# A minibinder on a YggS family enzyme

The surface covered by the binder comprised an exposed β-strand, the helices beside it and an arginine-rich tail near the end of the target, a bacterial pyridoxal phosphate-dependent enzyme of the YggS family.

Target sequence: MQEARAKIPLLPSHLRWHFIGHLQKNKIRHALPLFEMIHSVDSLGLAQAIDRIAQEDGLHLRILLEVNVAGEGSKFGFKTTTLRAELESLLMLSRLSIEGLMCIPPLAEEPEASRRYFVELRELRDAIEKEFQVKLPQLSMGMTNDYSVAVEEGATLVRVGTAIFGERRRRNTD

Starting binder, a 74-residue miniprotein: MRYLEFRLKPGYINLKVIDDDEEDGPFVIDYNKNKVWVEGKYLVWENEDGDEAYVYLEKLLKIIKEIIEILKKR

Predicted complex (target, then binder):
């Protein structure tokens, strides 16, 4: 069979980014054209800033809402009570498609220690869907050390970091 | 930083290589849209500009196998 060497269509004329780090408000305008999905929307104020700039620039964005499932030690993510209180306002933002939730629980030595946070995120997603009559299909949870537990609990997106990558081989341009 | 994104849907797993450079920001290398081949112990992606990402084939297969087994139980 012909190797799939078909011409590689770049995603529409730009690099596609999923942003999982903290997005500072003063960086939004420069960042928006670069991201296909933003996982780290963790406040109504940030979402409103993104929505306003997206409207000015003619963009529609897919987002996940980052939830602080651990409560302590973490600097980012909606508190669950705040998220529920503000969700109606979030859903009214016309340039944002809220597709689900994301969490980055505390690093744990044993993957099973993360399970309760993944369960909490899924149960929160389910409760929101029922309460607000919306669909939130994505659960972005699980990374290198705990993705198997996350998949067991319903993750739809996992990310495995640099441990699977080899050294970059220099190409000779002869 | 580089990472492999797994998109999990019933019946398949879609893979993308994402390379995150804080100065230039991350970019996505889509397995289905880039040149892809096996070279020794690596699965290799090449984008339009000729940049290559090397993924240990054995580690990738282990992860995929684990995910498939979990999904089969659901």
């Amino acid at each position: 069979m012909q190797e799939a060497r078909a011409k590689i269509p770049l995603l529409p004329s730009h690099l596609r980014w999923h942003f999982i780090g903290h997005l500072q408000k003063n960086k939004i305008r420069h960042a928006l054209p670069l991201f296909e999905m933003i996982h780290s929307v963790d406040s109504l104020g940030l979402a409103q800033a993104i929505d306003r700039i997206a409207q000015e620039d003619g963009l529609h964005l897919r987002i996940l809402l980052e939830v602080n499932v651990a409560g302590e030690g973490s600097k980012f993510g909606f508190k669950t009570t705040t998220l529920r209180a503000e969700l109606e306002s979030l859903l009214m933002l016309s340039r944002l498609s809220i597709e689900g939730l994301m969490c980055i629980p505390p690093l744990a030595e044993e993957p099973e220690a993360s399970r309760r946070y993944f369960v909490e995120l899924r149960e929160l997603r389910d409760a929101i869907e029922k309460e607000f009559q919306v669909k939130l299909p994505q659960l972005s949870m699980g990374m290198t050390n705990d993705y198997s537990v996350a998949v067991e609990e319903g993750a739809t997106l996992v990310r495995v970091g640099t441990a699977i990558f080899g050294e970059r081989r220099r190409r000779n341009t002869d | 930083m580089r990472y492999l994104e797994f998109r999990l849907k019933p019946g398949y797993i879609n893979l993308k290589v994402i390379d995150d450079d804080e100065e230039d920001g991350p970019f996505v290398i889509d397995y289905n849209k880039n040149k892809v081949w096996v070279e020794g112990k690596y699965l290799v992606w090449e984008n339009e500009d000729g940049d290559e990402a090397y993924v240990y084939l054995e580690k990738l297969l282990k992860i995929i196998k684990e995910i498939i087994e979990i999904l089969k139980k659901r």

The binder's first strand paired with target residues T156 to T162, while its helix lay across target Y147 and V151. All structures and effects came from comparing computed models, and none was measured. Each step made replacements in the binder and was judged against the baseline, the best design up to then.

## E5D and I67M

After E5D and I67M, predicted affinity was lower. In the binder's first strand, E5 had hydrogen-bonded to target H18 and rested on L157; in its helix, I67 had met target Y147 and V151. Aspartate has less reach and methionine is more flexible, but the variant had no reliable pose to show whether either mattered.

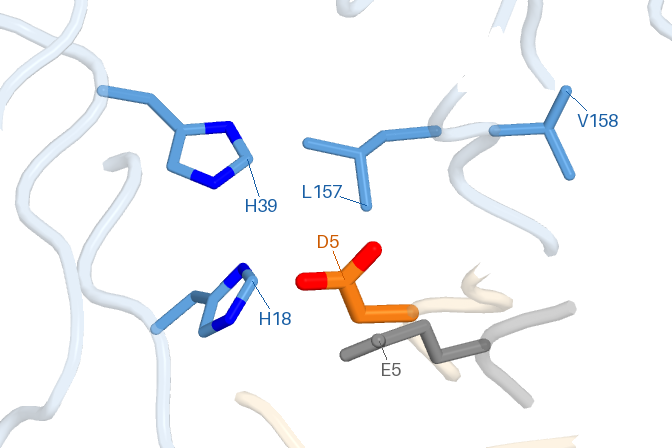
E5D with target H18, H39, L157 and V158; the old side chain is gray, the new one orange and the target's residues blue. Only one of the repeated predictions is pictured each time, with dashes for its possible hydrogen bonds; the description keeps to bonds found in a majority of the models.

## K9N, D20Y and I64L

Consider K9N, D20Y and I64L: together they greatly helped predicted binding. None of these positions, in the first strand, second strand and helix respectively, touched the target consistently before or after. The binder shifted, and its R74 gained contact with target G154 and a hydrogen bond to the A155 backbone. The benefit may have been indirect. All three were carried forward.

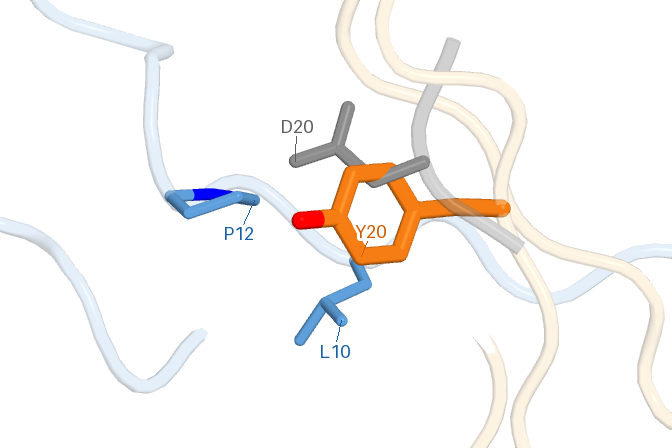
D20Y with target L10 and P12.

## Y3W, K16R and L71V

Y3W, K16R and L71V were expected to leave affinity about the same. Tryptophan lay against target R159 as tyrosine had, and arginine preserved the salt bridge from the binder's second strand to target E36. The shorter valine in the helix only grazed target V151. The pose moved, but the chemistry was largely conserved, and the baseline stood.

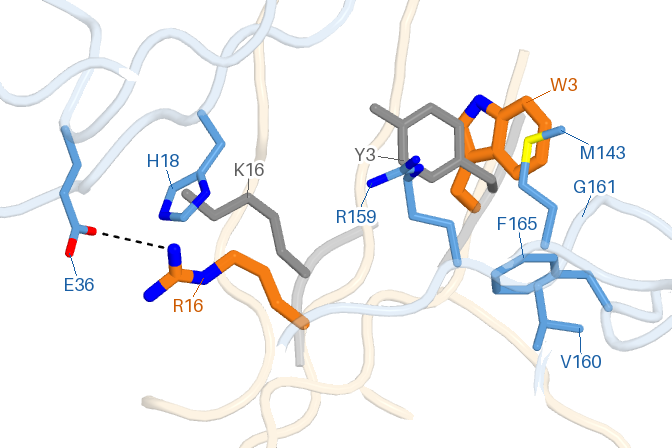
Y3W and K16R with target residues including E36 and R159.

## I29F and E52K

Computed for I29F and E52K: tighter binding. Position 29, in the third strand, lost its contact with target K7, and position 52, in the sixth, lost a glancing one with target R169. The pose shifted, bringing binder D30 near the like-charged target E36. These changes did not explain the gain. Both replacements joined the baseline.

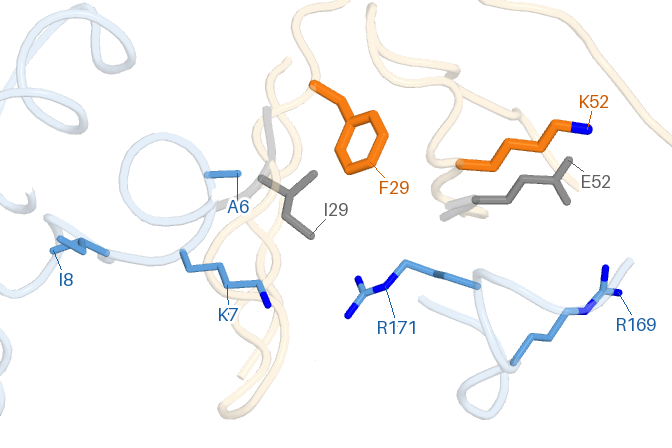
E52K and I29F with target residues including K7, R169 and R171.

## M1I and D21F

After M1I and D21F, modelled affinity fell. The binder's first residue brushed target R168 in either form. In the second strand, D21 had been just within reach of target R171, whereas phenylalanine skimmed R168 in a shifted pose. Removing a negative charge beside the arginine-rich tail may have been the cost. Neither was kept.

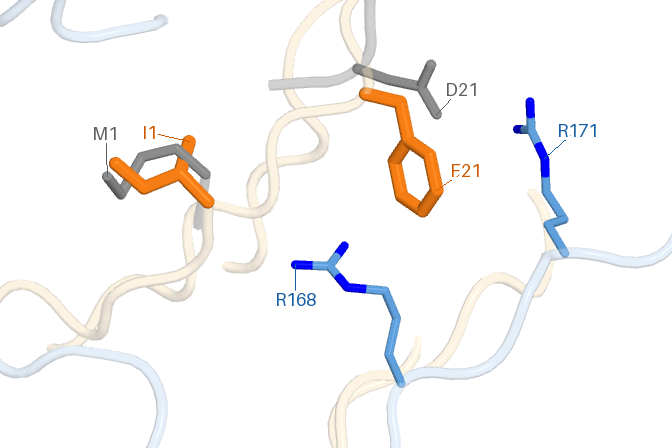
M1I and D21F with target R168 and R171.

## F6Y, Y42E and L71N

Taken together, F6Y, Y42E and L71N severely hurt predicted binding, leaving no dependable pose. Binder F6 had paired with the backbone of target V158 and pressed against V158 and V160. Y42, in the fifth strand, had covered target G166, and L71 had met target V151. Each replacement added polarity at a packing contact, a plausible reason for the loss. The set was discarded.

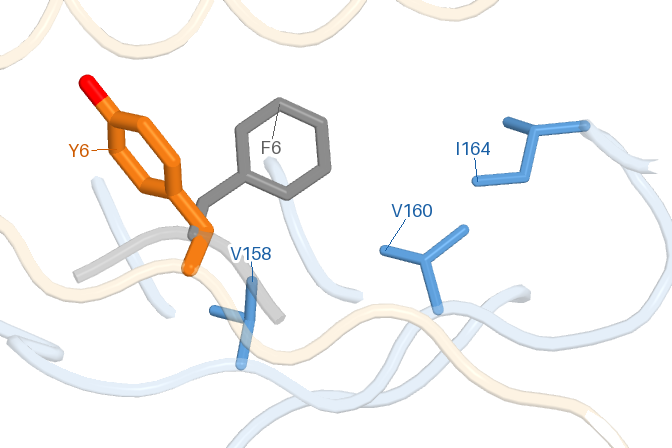
F6Y with target V158, V160 and I164.

## F6L and F27K

F6L and F27K were expected to raise affinity. Leucine kept the backbone hydrogen bond and side-chain contact with target V158 but no longer reached V160, suggesting that this nonpolar site did not require a ring. In the third strand, F27 had made no lasting contact; lysine came near target R170, normally an unfavorable pairing of charges. The contacts gave no clear reason for the gain. Both were carried forward.

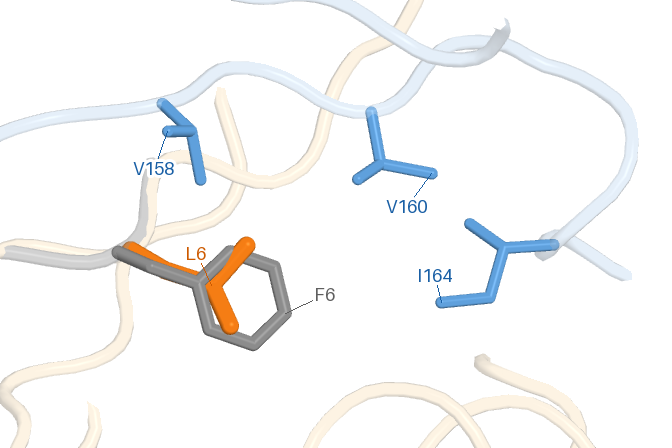
F6L with target V158, V160 and I164.

## R2Y, L6W and Y56I

Computed for R2Y, L6W and Y56I: much weaker binding, with no trustworthy pose. Binder R2 had lain against target F165 and R168 and hydrogen-bonded to the G166 backbone. Y56, in the sixth strand, had paired with the backbone of target I164 and covered F165 and G166. Disturbing this grip on the tail, or crowding target V158 with tryptophan, could have been responsible. The baseline stayed.

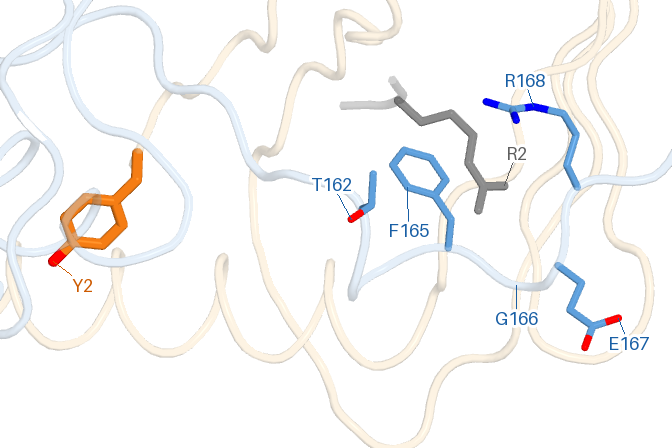
R2Y, laid onto the earlier design's pose, with target residues including F165, G166 and R168.

## R2A and L8V

After R2A and L8V, predicted affinity was far lower. Alanine still touched target F165 but lost the G166 hydrogen bond and the contact with R168. Valine retained its backbone pairing and packing with target T156 but fell short of V151. The pose shifted, and binder K27 approached the like-charged target R171. Trimming both ends of the first strand probably removed useful anchoring, and the pair was dropped.

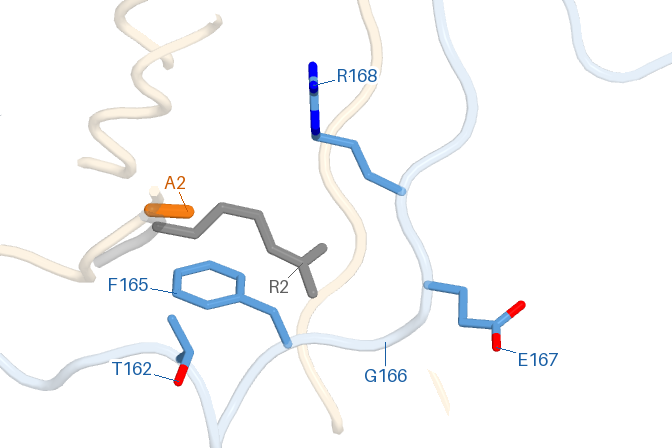
R2A with target residues including F165, G166 and R168.

## Y3M and P26E

The pair Y3M and P26E hurt modelled binding. Methionine still met target R159, though without an aromatic face to offer the arginine. Glutamate, replacing a third-strand proline with no regular contact, grazed target F35, and binder Y54 lost its hold on target R169. The earlier tolerance of tryptophan fitted a preference for a ring at position 3, but losing the proline could also have mattered. Neither was retained.

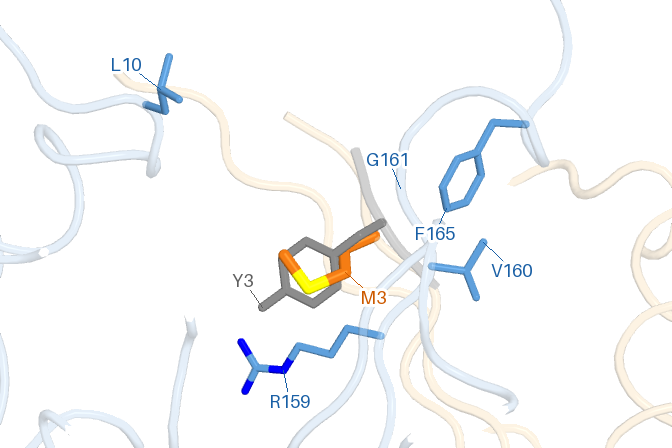
Y3M with target residues including R159 and F165.

## D24E and L60H

D24E and L60H were expected to lower affinity sharply, and no pose could be assigned with confidence. D24, in the third strand, had made no stable contact, whereas L60 in the helix had rested on target I164. A polar histidine would probably suit that hydrocarbon neighbor poorly, although its effect was not isolated. The baseline was unchanged.

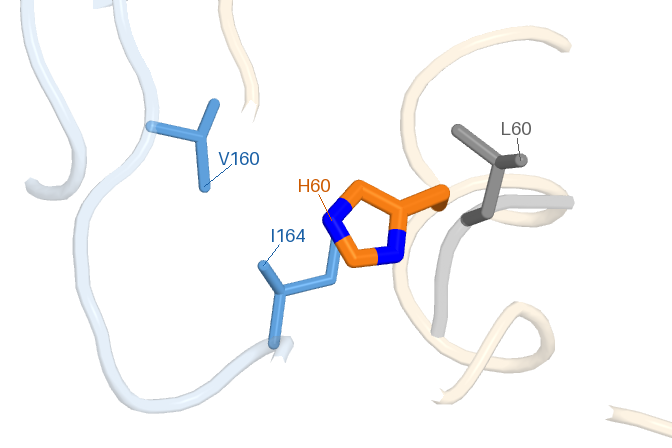
L60H, laid onto the earlier design's pose, with target V160 and I164.

## N14D and K27F

Computed for N14D and K27F: weaker binding. Position 14, in the second strand, stayed clear of the target. Restoring phenylalanine at 27 removed the like-charge approach to target R170, and binder D51 gained a salt bridge with target R171. Both changes looked favorable, so the contacts did not account for the result. The pair was set aside.

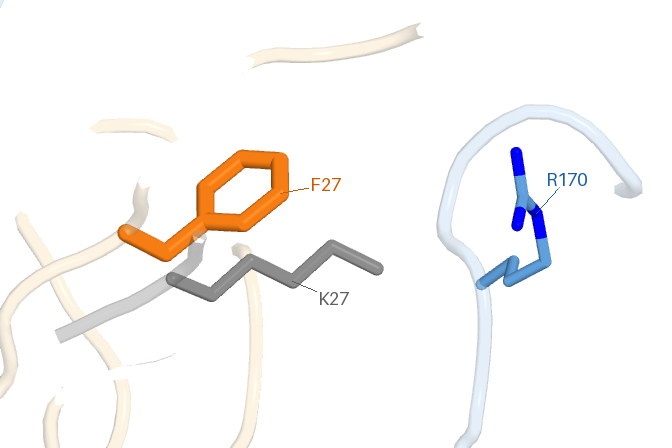
K27F with target R170.

## L6V and I67M

After L6V and I67M, computed affinity dropped. Valine kept both backbone pairing and side-chain contact with target V158. Methionine stayed on target Y147 but exchanged V151 for V158, and binder R7 gained a salt bridge with target E99. I67M had now appeared in two losing variants, hinting that isoleucine fitted better, though valine may also have underfilled position 6. Neither was adopted.

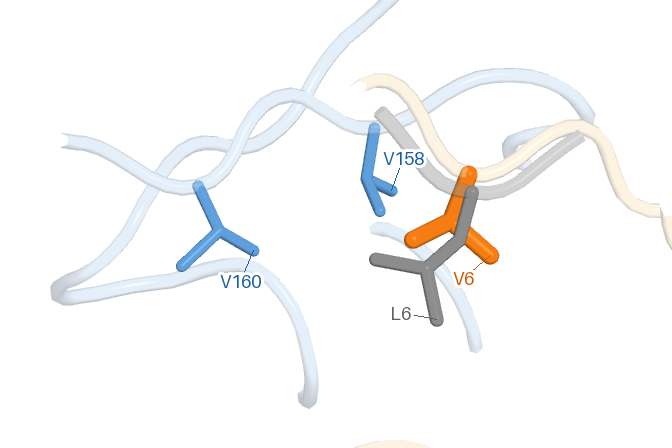
L6V with target V158 and V160.

## L4V and D24E

In combination, L4V and D24E greatly hurt predicted binding. Valine preserved the first strand's backbone bond to target V160 and its contact with I164, while position 24 remained uninvolved. As the pose shifted, binder L60 left target I164 and Y56 moved onto it. The shorter valine may have unsettled this hydrophobic cluster, but D24E had also accompanied an earlier large loss and could not be cleared. The baseline held.

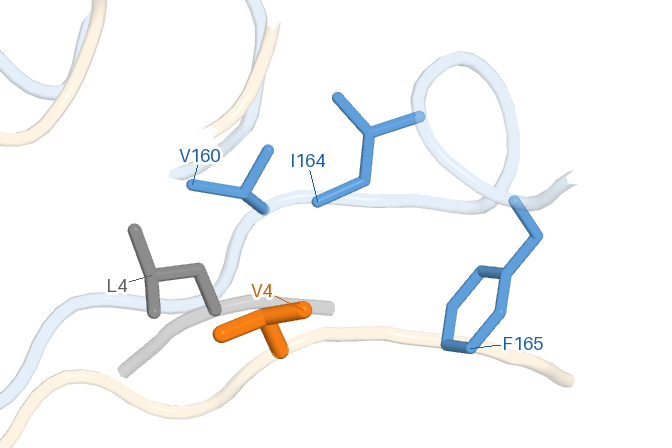
L4V with target V160, I164 and F165.

## K27V and V28H

K27V and V28H were expected to lower affinity. In the third strand, position 27 lost its proximity to target R170, and position 28 its faint contact with target F35. Again, removing the lysine coincided with a loss that the contacts did little to explain. Both were dropped.

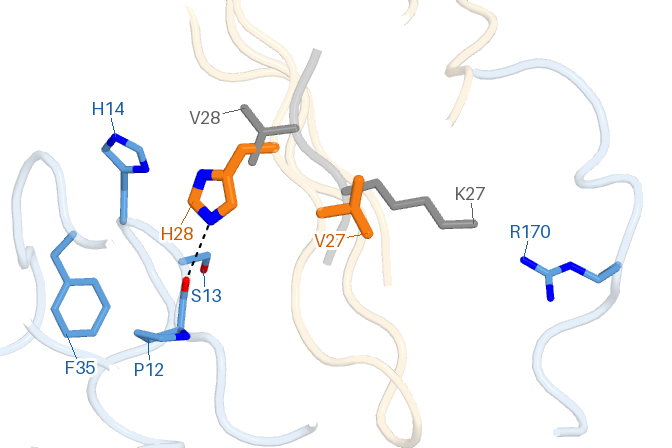
V28H and K27V with target residues including F35 and R170.

## L6M and K27R

Computed for L6M and K27R: essentially unaltered binding. Methionine reproduced leucine's contacts with target V158. Arginine hydrogen-bonded to the backbone of target R169 and lay against R171, but sat close to the positive charges of R168 and R171. Binder Y20, D24 and D51 also gained contacts with the tail. Attraction and repulsion may have offset each other, and the baseline remained.

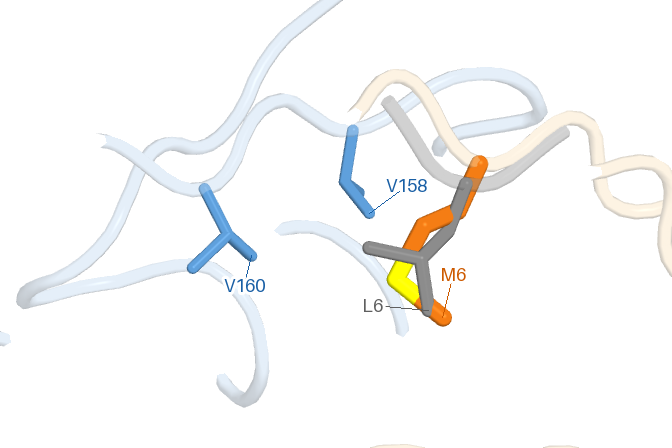
L6M with target V158 and V160.

## The resulting design

The best design carried F6L, K9N, D20Y, F27K, I29F, E52K and I64L. It was predicted to bind far better than the start, with a confidently modelled interface.

Final sequence: MRYLELRLNPGYINLKVIDYDEEDGPKVFDYNKNKVWVEGKYLVWENEDGDKAYVYLEKLLKILKEIIEILKKR

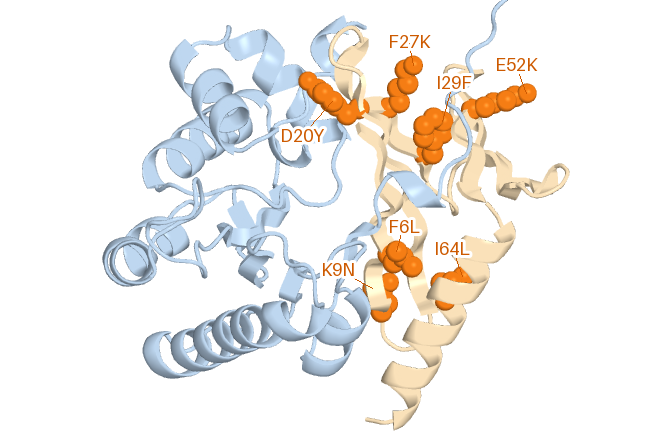
The whole final complex, with the target pale blue, the binder pale orange and side chains that differ from the start as orange spheres.

## What the target wanted

The predictions favored backbone pairing of binder positions 4, 6 and 8 with target V160, V158 and T156, and of Y54 and Y56 with target G166 and I164. Leucine suited positions 4 and 8, leucine or methionine position 6, an aromatic ring position 3, and the long arginine position 2. Nonpolar helix residues L60, I63, I67, I70 and L71 covered the patch around target I164, Y147 and V151.

At the rim, binder R7 and K16 formed salt bridges with target E36, and D19 and D21 with target R168 and R170. Lysine or arginine at 27 accompanied the better predictions despite the nearby positive charge.

The models argued against shortening the first strand's anchors, placing tyrosine or tryptophan at position 6, or adding polarity at hydrophobic contacts. Because replacements always came in groups, each of these preferences remained an inference.